User: The target is a SAP domain-containing protein from a Euryarchaeota archaeon.

Target sequence: MSLASLLETHVKKDDLLKVNKGLGIQARGTKAELTKALLAVTDSSPTRTLTLFNKEVLQQICRKIGSSPTGTKEQLIKRIYSKELRPRK

Starting nanobody, numbered sequentially along the chain: QVQLVESGGGLVQAGGSLRLSCAASGSTSGINRRGWYRQAPGKQRELVAAIFFDGFIKYADSVKGRFTLSRDNAKNTVYLQMNSLKPEDTAVYYCNVITDDAYWGQGTQVTVSS

Computed backbone of the complex, before any changes:
């Protein structure tokens, strides 16, 4: 799935708001609008984007996609990328 | 818990240069992004420049070619070199650091006179 779709599906609006407020970018509107603003700043990079969320949010994503929520933040991001974001040939 | 110390602001003539510094201390091992924002009177805070953990740098269009963001990882410090300053660059400049949470400096005033 796309990075935008992952964030809109599996991340709470409040967590997107928190990230966007911390970046000083658009921090109101729909989840889609918040996601678009975020991806513009990170140039849609999966790892650059996911590292902006705290570990608890990443664990929540892992649970929702059926991946292990254990380990370091880096391990959680790698699982999310490999499971849902890695390009298919 | 990240502490930020900003320095380098001040008054400068148009066309001049300033260099802002932001040193981070405390729990700094998880820094994902750091950079500078600015807020002019009556305007919303806007991104000036940011550097991500992977070295990617994002600049505001209004400062591209004039401002350069750099970092010194050994000192946990980022620098904003501001050249060819214009009166429109007058603002309070804020250092920002992102870990699991966002941290902000107290701000440093930059005033560019014509």
């Amino acid at each position: 799935m796309s990075l935008a779709s992952l964030l809109e599906t599996h991340v709470k609006k409040d967590d997107l708001l928190k990230v966007n407020k911390g970046l000083g970018i658009q921090a109101r509107g729909t989840k889609a609008e918040l996601t678009k603003a975020l991806l513009a700043v990170t140039d849609s990079s999966p790892t650059r984007t996911l590292t902006l969320f705290n570990k608890e949010v990443l664990q929540q994503i892992c649970r929702k996609i059926g991946s292990s929520p254990t380990g370091t933040k880096e391990q959680l991001i790698k699982r999310i990328y490999s499971k849902e974001l890695r390009p298919r040939k | 818990q990240v502490q930020l110390v900003e320095s380098g602001g001040g008054l400068v003539q148009a066309g001049g240069s300033l260099r802002l510094s932001c040193a981070a201390s405390g729990s700094t091992s998880g820094i994902n992004r750091r950079g500078w924002y600015r807020q002019a009177p009556g305007k919303q805070r806007e991104l000036v420049a940011a550097i991500f953990f992977d070295g990617f740098i994002k600049y505001a269009d209004s400062v591209k070619g004039r401002f350069t963001l750099s970092r010194d990882n050994a000192k946990n410090t980022v620098y904003l070199q501001m050249n060819s300053l214009k009166p429109e660059d007058t603002a309070v400049y804020y250092c920002n650091v992102i870990t699991d949470d966002a941290y902000w400096g107290q701000g440093t005033q930059v005033t560019v006179s014509s």

Model: Every structure and outcome here is a computed prediction, and none comes from an experiment.

User: What happens with F52->K in the binder's CDR2 and D101->W in CDR3?

Model: This design is predicted to bind much worse than the start. Binder F52 originally rests against target V41, T42 and R48, while D101 forms a salt bridge with target K18. The new design has no reliable pose. Lysine puts a positive charge near R48 and tryptophan cannot keep the salt bridge, so either edit could be responsible.

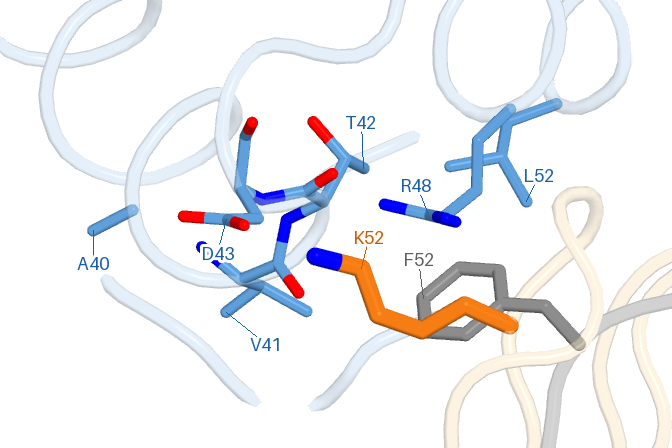
F52->K overlaid on the earlier pose near target V41, T42 and R48, with the old side chain gray, the new one orange and target residues blue. In every panel, a dashed line is a polar contact in that particular model; the discussion ignores those that don't recur across predictions.

User: And I98->D in CDR3?

Model: It is less likely to bind than the start, by the model. Binder I98 lies against target G22, L23 and L52, and with aspartate the model cannot place the binder with confidence. In this pose, a charge probably suits that nonpolar patch poorly.

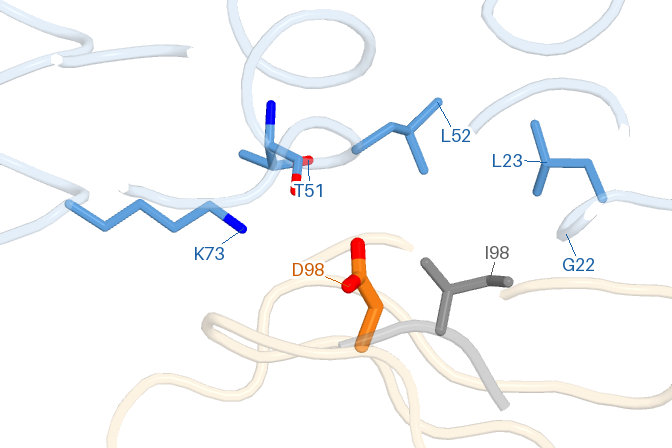
I98->D with target G22, L23, L52 and K73.

User: What about F53->P in CDR2 with D100->R in CDR3?

Model: The pair is predicted to bind more weakly, so the start remains the best design so far. Binder F53 covers target T47, R48 and T51, and D100 touches target N54 and pairs with K73. The new pose is uncertain. Proline removes the aromatic ring and arginine reverses a charge facing a lysine, but their effects cannot be separated.

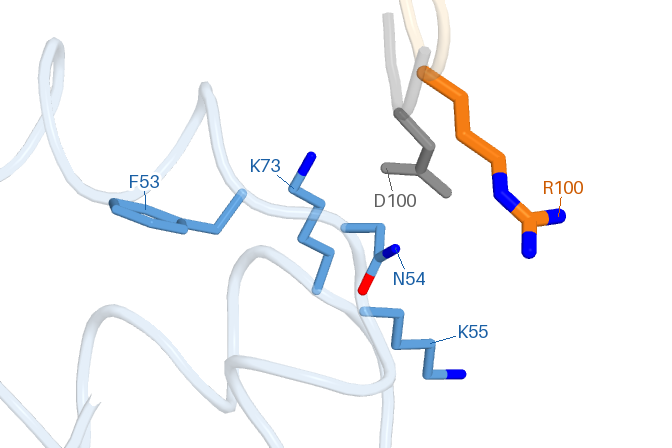
D100->R beside target N54, K55 and K73.

User: Suppose F52->Y is combined with I98->D.

Model: That design is predicted to bind better, and both edits carry forward in the new best design so far. The pose shifts. Binder Y52 keeps only target R48 of the old ring's partners, and D98 leaves the nonpolar patch for a salt bridge with target K73.

Elsewhere, binder R33 moves from target L23 to L52, while framework Q44 and L47 meet target K21 and L23, respectively. Binder N32 and Y37 lose their hydrogen bonds to the target backbone. Since I98->D alone is unfavorable, the benefit may depend on this rearrangement. F52->Y is not tested alone.

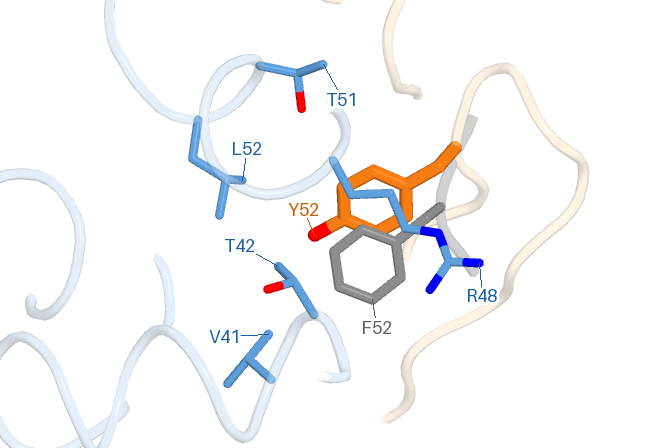
F52->Y among target V41, T42, R48 and L52.

User: From there, how does K58->V in CDR2 fare?

Model: It is far less likely to bind, by the model. Binder K58 leans on target V41, and the valine design finds no dependable pose. Valine is nonpolar but short, so it may lack the reach of lysine, and it also drops the positive charge.

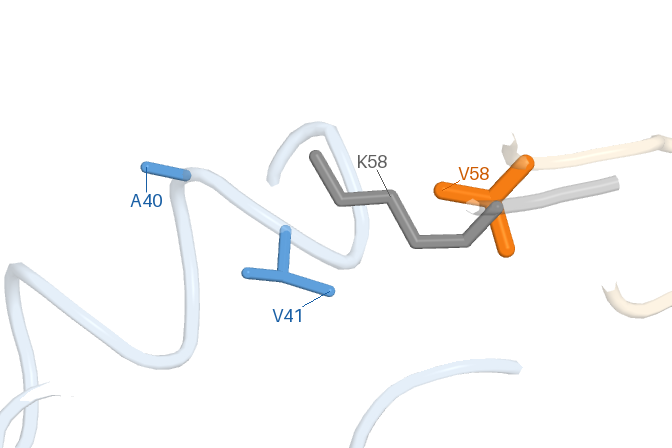
K58->V next to target A40 and V41.

User: What does D100->F do?

Model: Much weaker binding is predicted. In the best design so far, binder D100 sits against target K55 and T72, forms a salt bridge with K55 and hydrogen-bonds to the backbone of K73. Phenylalanine can make neither polar interaction, which may be why no clear pose emerges.

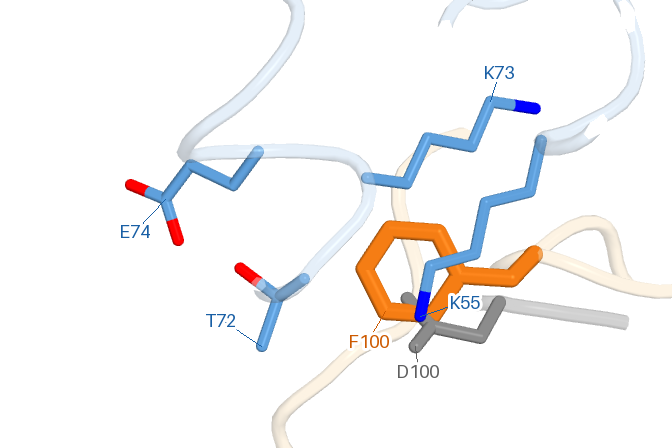
D100->F overlaid on the earlier pose, with target K55, T72 and K73.

User: And K58->E?

Model: This too is predicted to bind much worse. Binder K58's contact with target V41 gives way to an unresolved pose. Both valine and glutamate are shorter than lysine and lack its positive charge, so either property could matter. The one contact does not explain so large a loss.

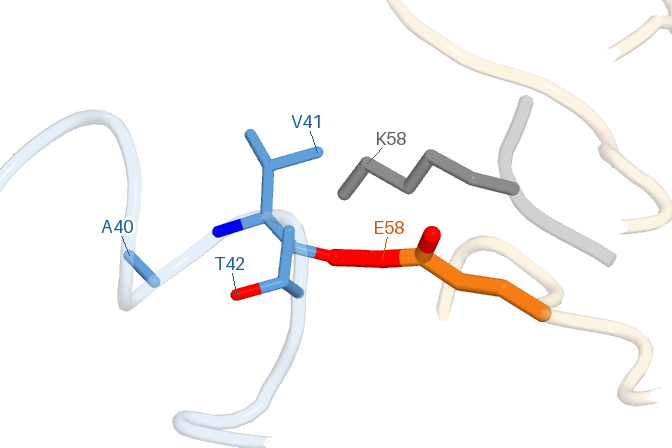
K58->E near target A40, V41 and T42.

User: How about D100->T?

Model: By the model, the design is much less likely to bind. Threonine is small and can hydrogen-bond, but it cannot replace binder D100's salt bridge to target K55, and the pose is again unreliable. Together with the phenylalanine result, this suggests the position needs its carboxylate.

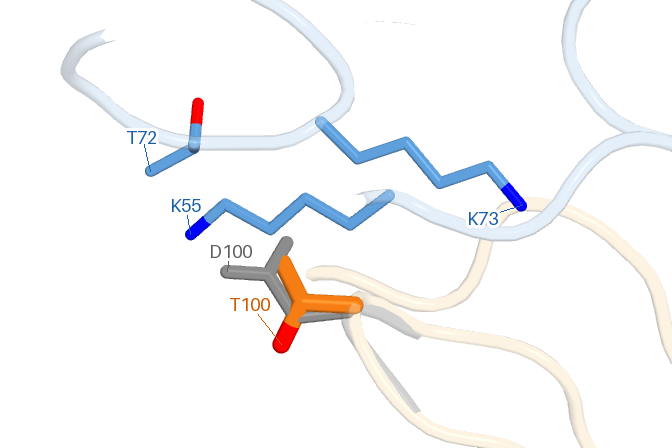
D100->T overlaid on the earlier pose beside target K55, T72 and K73.

User: What comes of Y52->R?

Model: It is predicted to bind far more weakly. Binder Y52 lies against target R48, whereas the arginine design has no settled placement. Exchanging an aromatic ring for a positive side chain plausibly turns useful packing into repulsion.

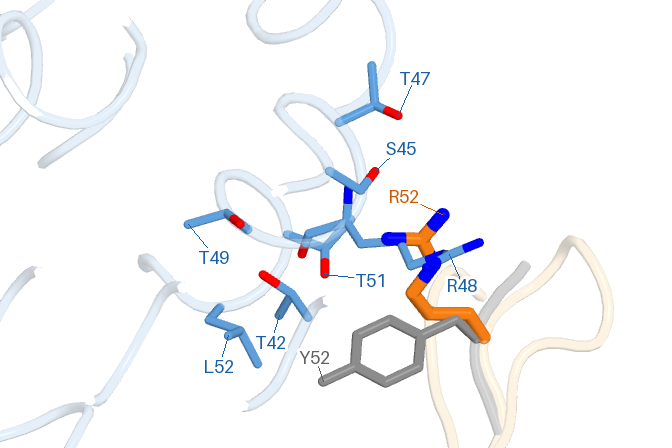
Y52->R overlaid on the earlier pose near target T42, R48 and L52.

User: And Y52->P together with D98->S?

Model: The prediction is much worse binding. The binder gives up both the ring against target R48 and the acid paired with target K73, and no trustworthy pose remains. Proline might also distort CDR2. The loss cannot be assigned to one edit.

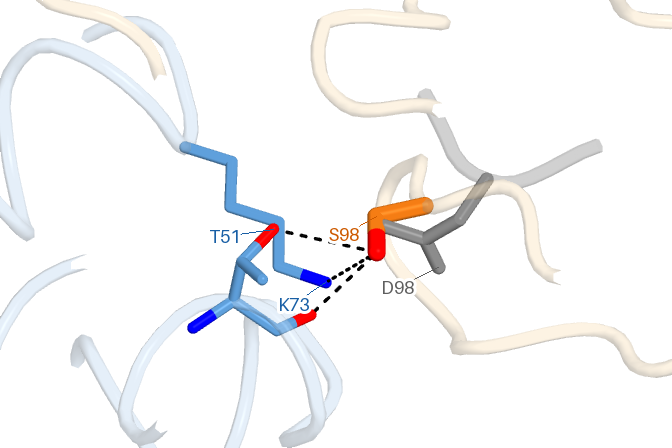
D98->S with target T51 and K73.

User: What if D98->S comes with D54->Y in CDR2?

Model: That combination is also far less likely to bind, by the model. Binder D54 and D98 form salt bridges with target R48 and K73, respectively, and neither replacement carries a charge. The pose is left in doubt, and so is each edit's share of the loss.

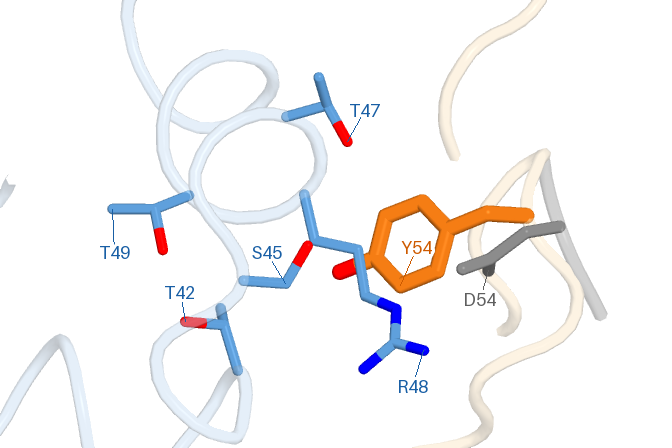
D54->Y overlaid on the earlier pose near target T47 and R48.

User: How does F53->R do?

Model: It is predicted to bind much worse than the best design so far. Binder F53 spreads over target T47, R48 and T51, and with arginine the model settles on no pose. The threonine methyl groups and the long stem of R48 probably suit a flat, neutral ring better than another positive charge.

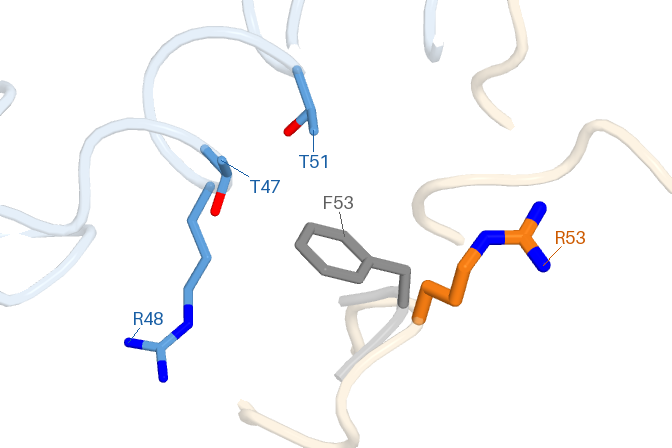
F53->R overlaid on the earlier pose against target T47, R48 and T51.

User: What about N32->L in CDR1?

Model: This design is predicted to bind much more tightly and becomes the best design so far. Binder N32 touches only target T51, having lost its hydrogen bond when the pose shifted. L32 keeps that contact and also reaches target K73 and E74, whose side chains have nonpolar stems that leucine can plausibly cover.

CDR2 gains as well: binder Y52 and F56 both meet target T42, and F56 also touches target D43. The edit may therefore help seat the whole binder.

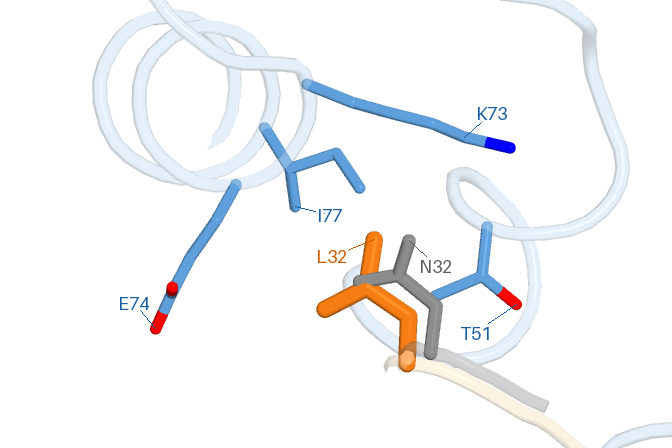
N32->L among target T51, K73, E74 and I77.

User: With L32 in place, what does D98->N do?

Model: The model makes it less likely to bind, so D98 stays. Binder D98 pairs with target K73, while asparagine holds no lasting contact with the target. The two side chains are nearly the same shape, which points to the negative charge as the useful feature in this pose.

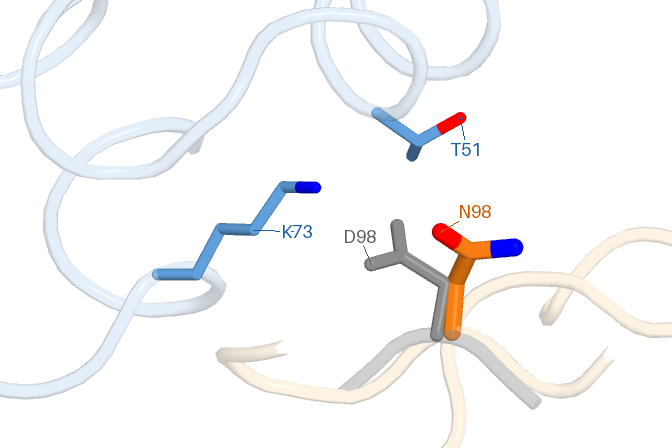
D98->N near target T51 and K73.

User: And Y52->F, restoring the starting residue?

Model: It is predicted to bind better, making it the new best design so far. Binder F52 keeps tyrosine's contacts with target T42 and R48 and adds target L52. Without the hydroxyl, the ring may fit more comfortably against that leucine. So although tyrosine is part of an earlier gain, the model prefers phenylalanine once L32 and D98 are present.

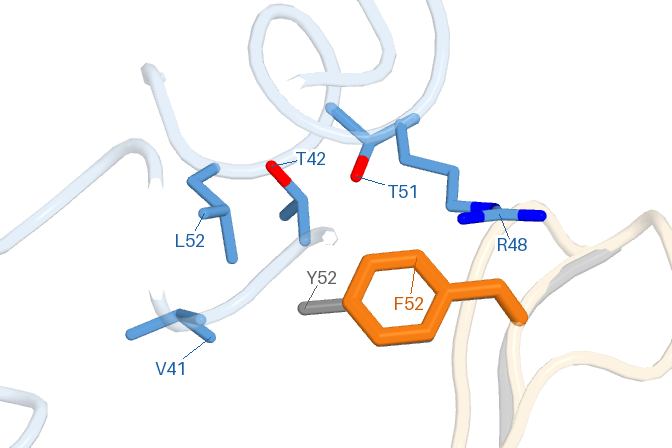
Y52->F with target T42, R48 and L52.

User: What happens with L32->R plus F56->V in CDR2?

Model: Together they are predicted to bind far more weakly. Binder L32 nestles against target T51, K73 and E74, and F56 against target T42, D43 and R48. The edited design cannot be placed reliably. Arginine brings a like charge toward K73 and valine offers less surface, so both are possible causes.

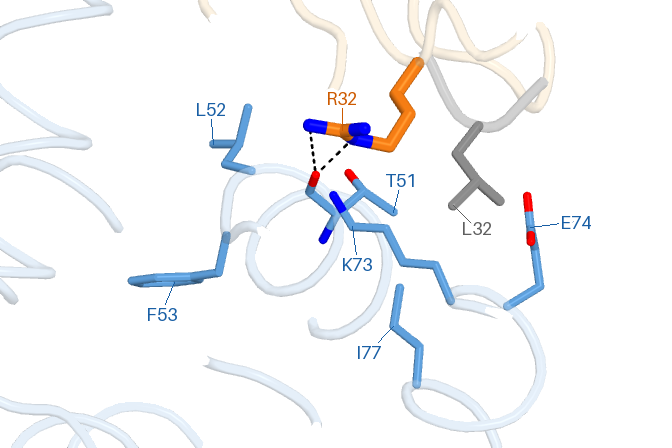
L32->R near target T51, K73 and E74.

User: And F56->V alone?

Model: It is much less likely to bind, by the model. Binder V56 keeps target R48 but loses T42 and D43. Binder F52 also loses target T42, and binder K58 leaves target V41. New interactions appear, a backbone hydrogen bond from binder L47 to target G22 and a salt bridge from binder K58 to target D43, but they do not compensate.

The large ring seems to support its neighbors' packing as well as its own. Because this edit is so costly alone, the previous design says little about L32->R.

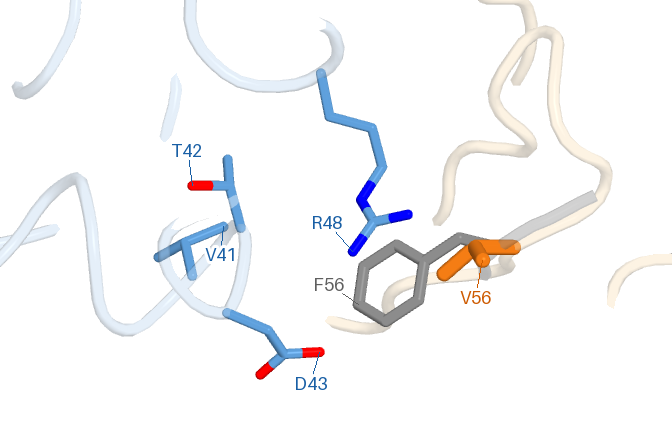
F56->V beside target T42, D43 and R48.

User: What about L32->D with D100->S?

Model: This design is predicted to bind much worse, and neither edit is kept. Aspartate replaces the binder's leucine against target T51, K73 and E74, putting one acid near another. Serine gives up the salt bridge to target K55. No convincing pose results. The loss agrees with the other edits at binder position 100, but neither edit here is isolated.

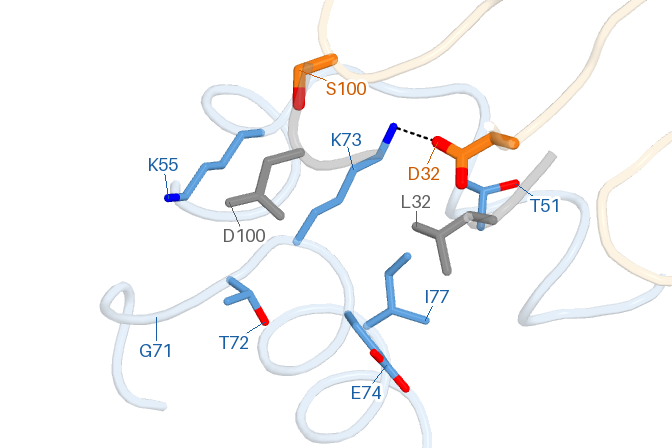
L32->D and D100->S with target T51, K55, T72, K73 and E74.

User: Which design is best overall?

Model: It is the one obtained with Y52->F, which differs from the start only by N32->L and I98->D. It is predicted to bind much better than the start, and the model is confident in its interface.

Final sequence: QVQLVESGGGLVQAGGSLRLSCAASGSTSGILRRGWYRQAPGKQRELVAAIFFDGFIKYADSVKGRFTLSRDNAKNTVYLQMNSLKPEDTAVYYCNVDTDDAYWGQGTQVTVSS

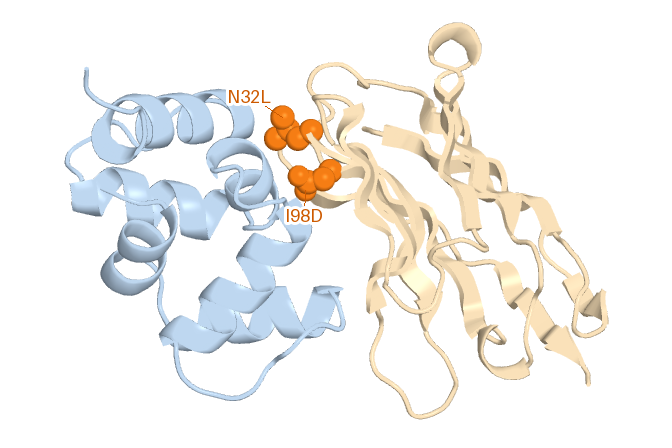
The whole final complex, with the target pale blue, the binder pale orange and the side chains that differ from the start as orange spheres.

User: What does this target want from a binder?

Model: The predictions favor aromatic rings around target R48, supplied by binder F52, F53 and F56, which between them also cover target T42, D43, T47, T51 and L52. At binder position 32 they prefer leucine to asparagine, against target T51, K73 and E74. They also favor keeping binder K58 beside target V41.

Acids are favored opposite the target's positive charges: binder D100 with K55, and binder D98 with K73, though D98's value appears to depend on the shifted pose. Binder D54 pairs with target R48 but is never edited alone. The same caution applies to binder R33 at target T51 and L52, and to framework Y37, Q44 and L47 at target K21 and L23, none of which is edited at all.

By these predictions, the things to avoid are positive charges at binder positions 52 and 53, a small side chain at 56, valine or glutamate at 58, and loss of the negative charge at 98 or 100 in the final pose.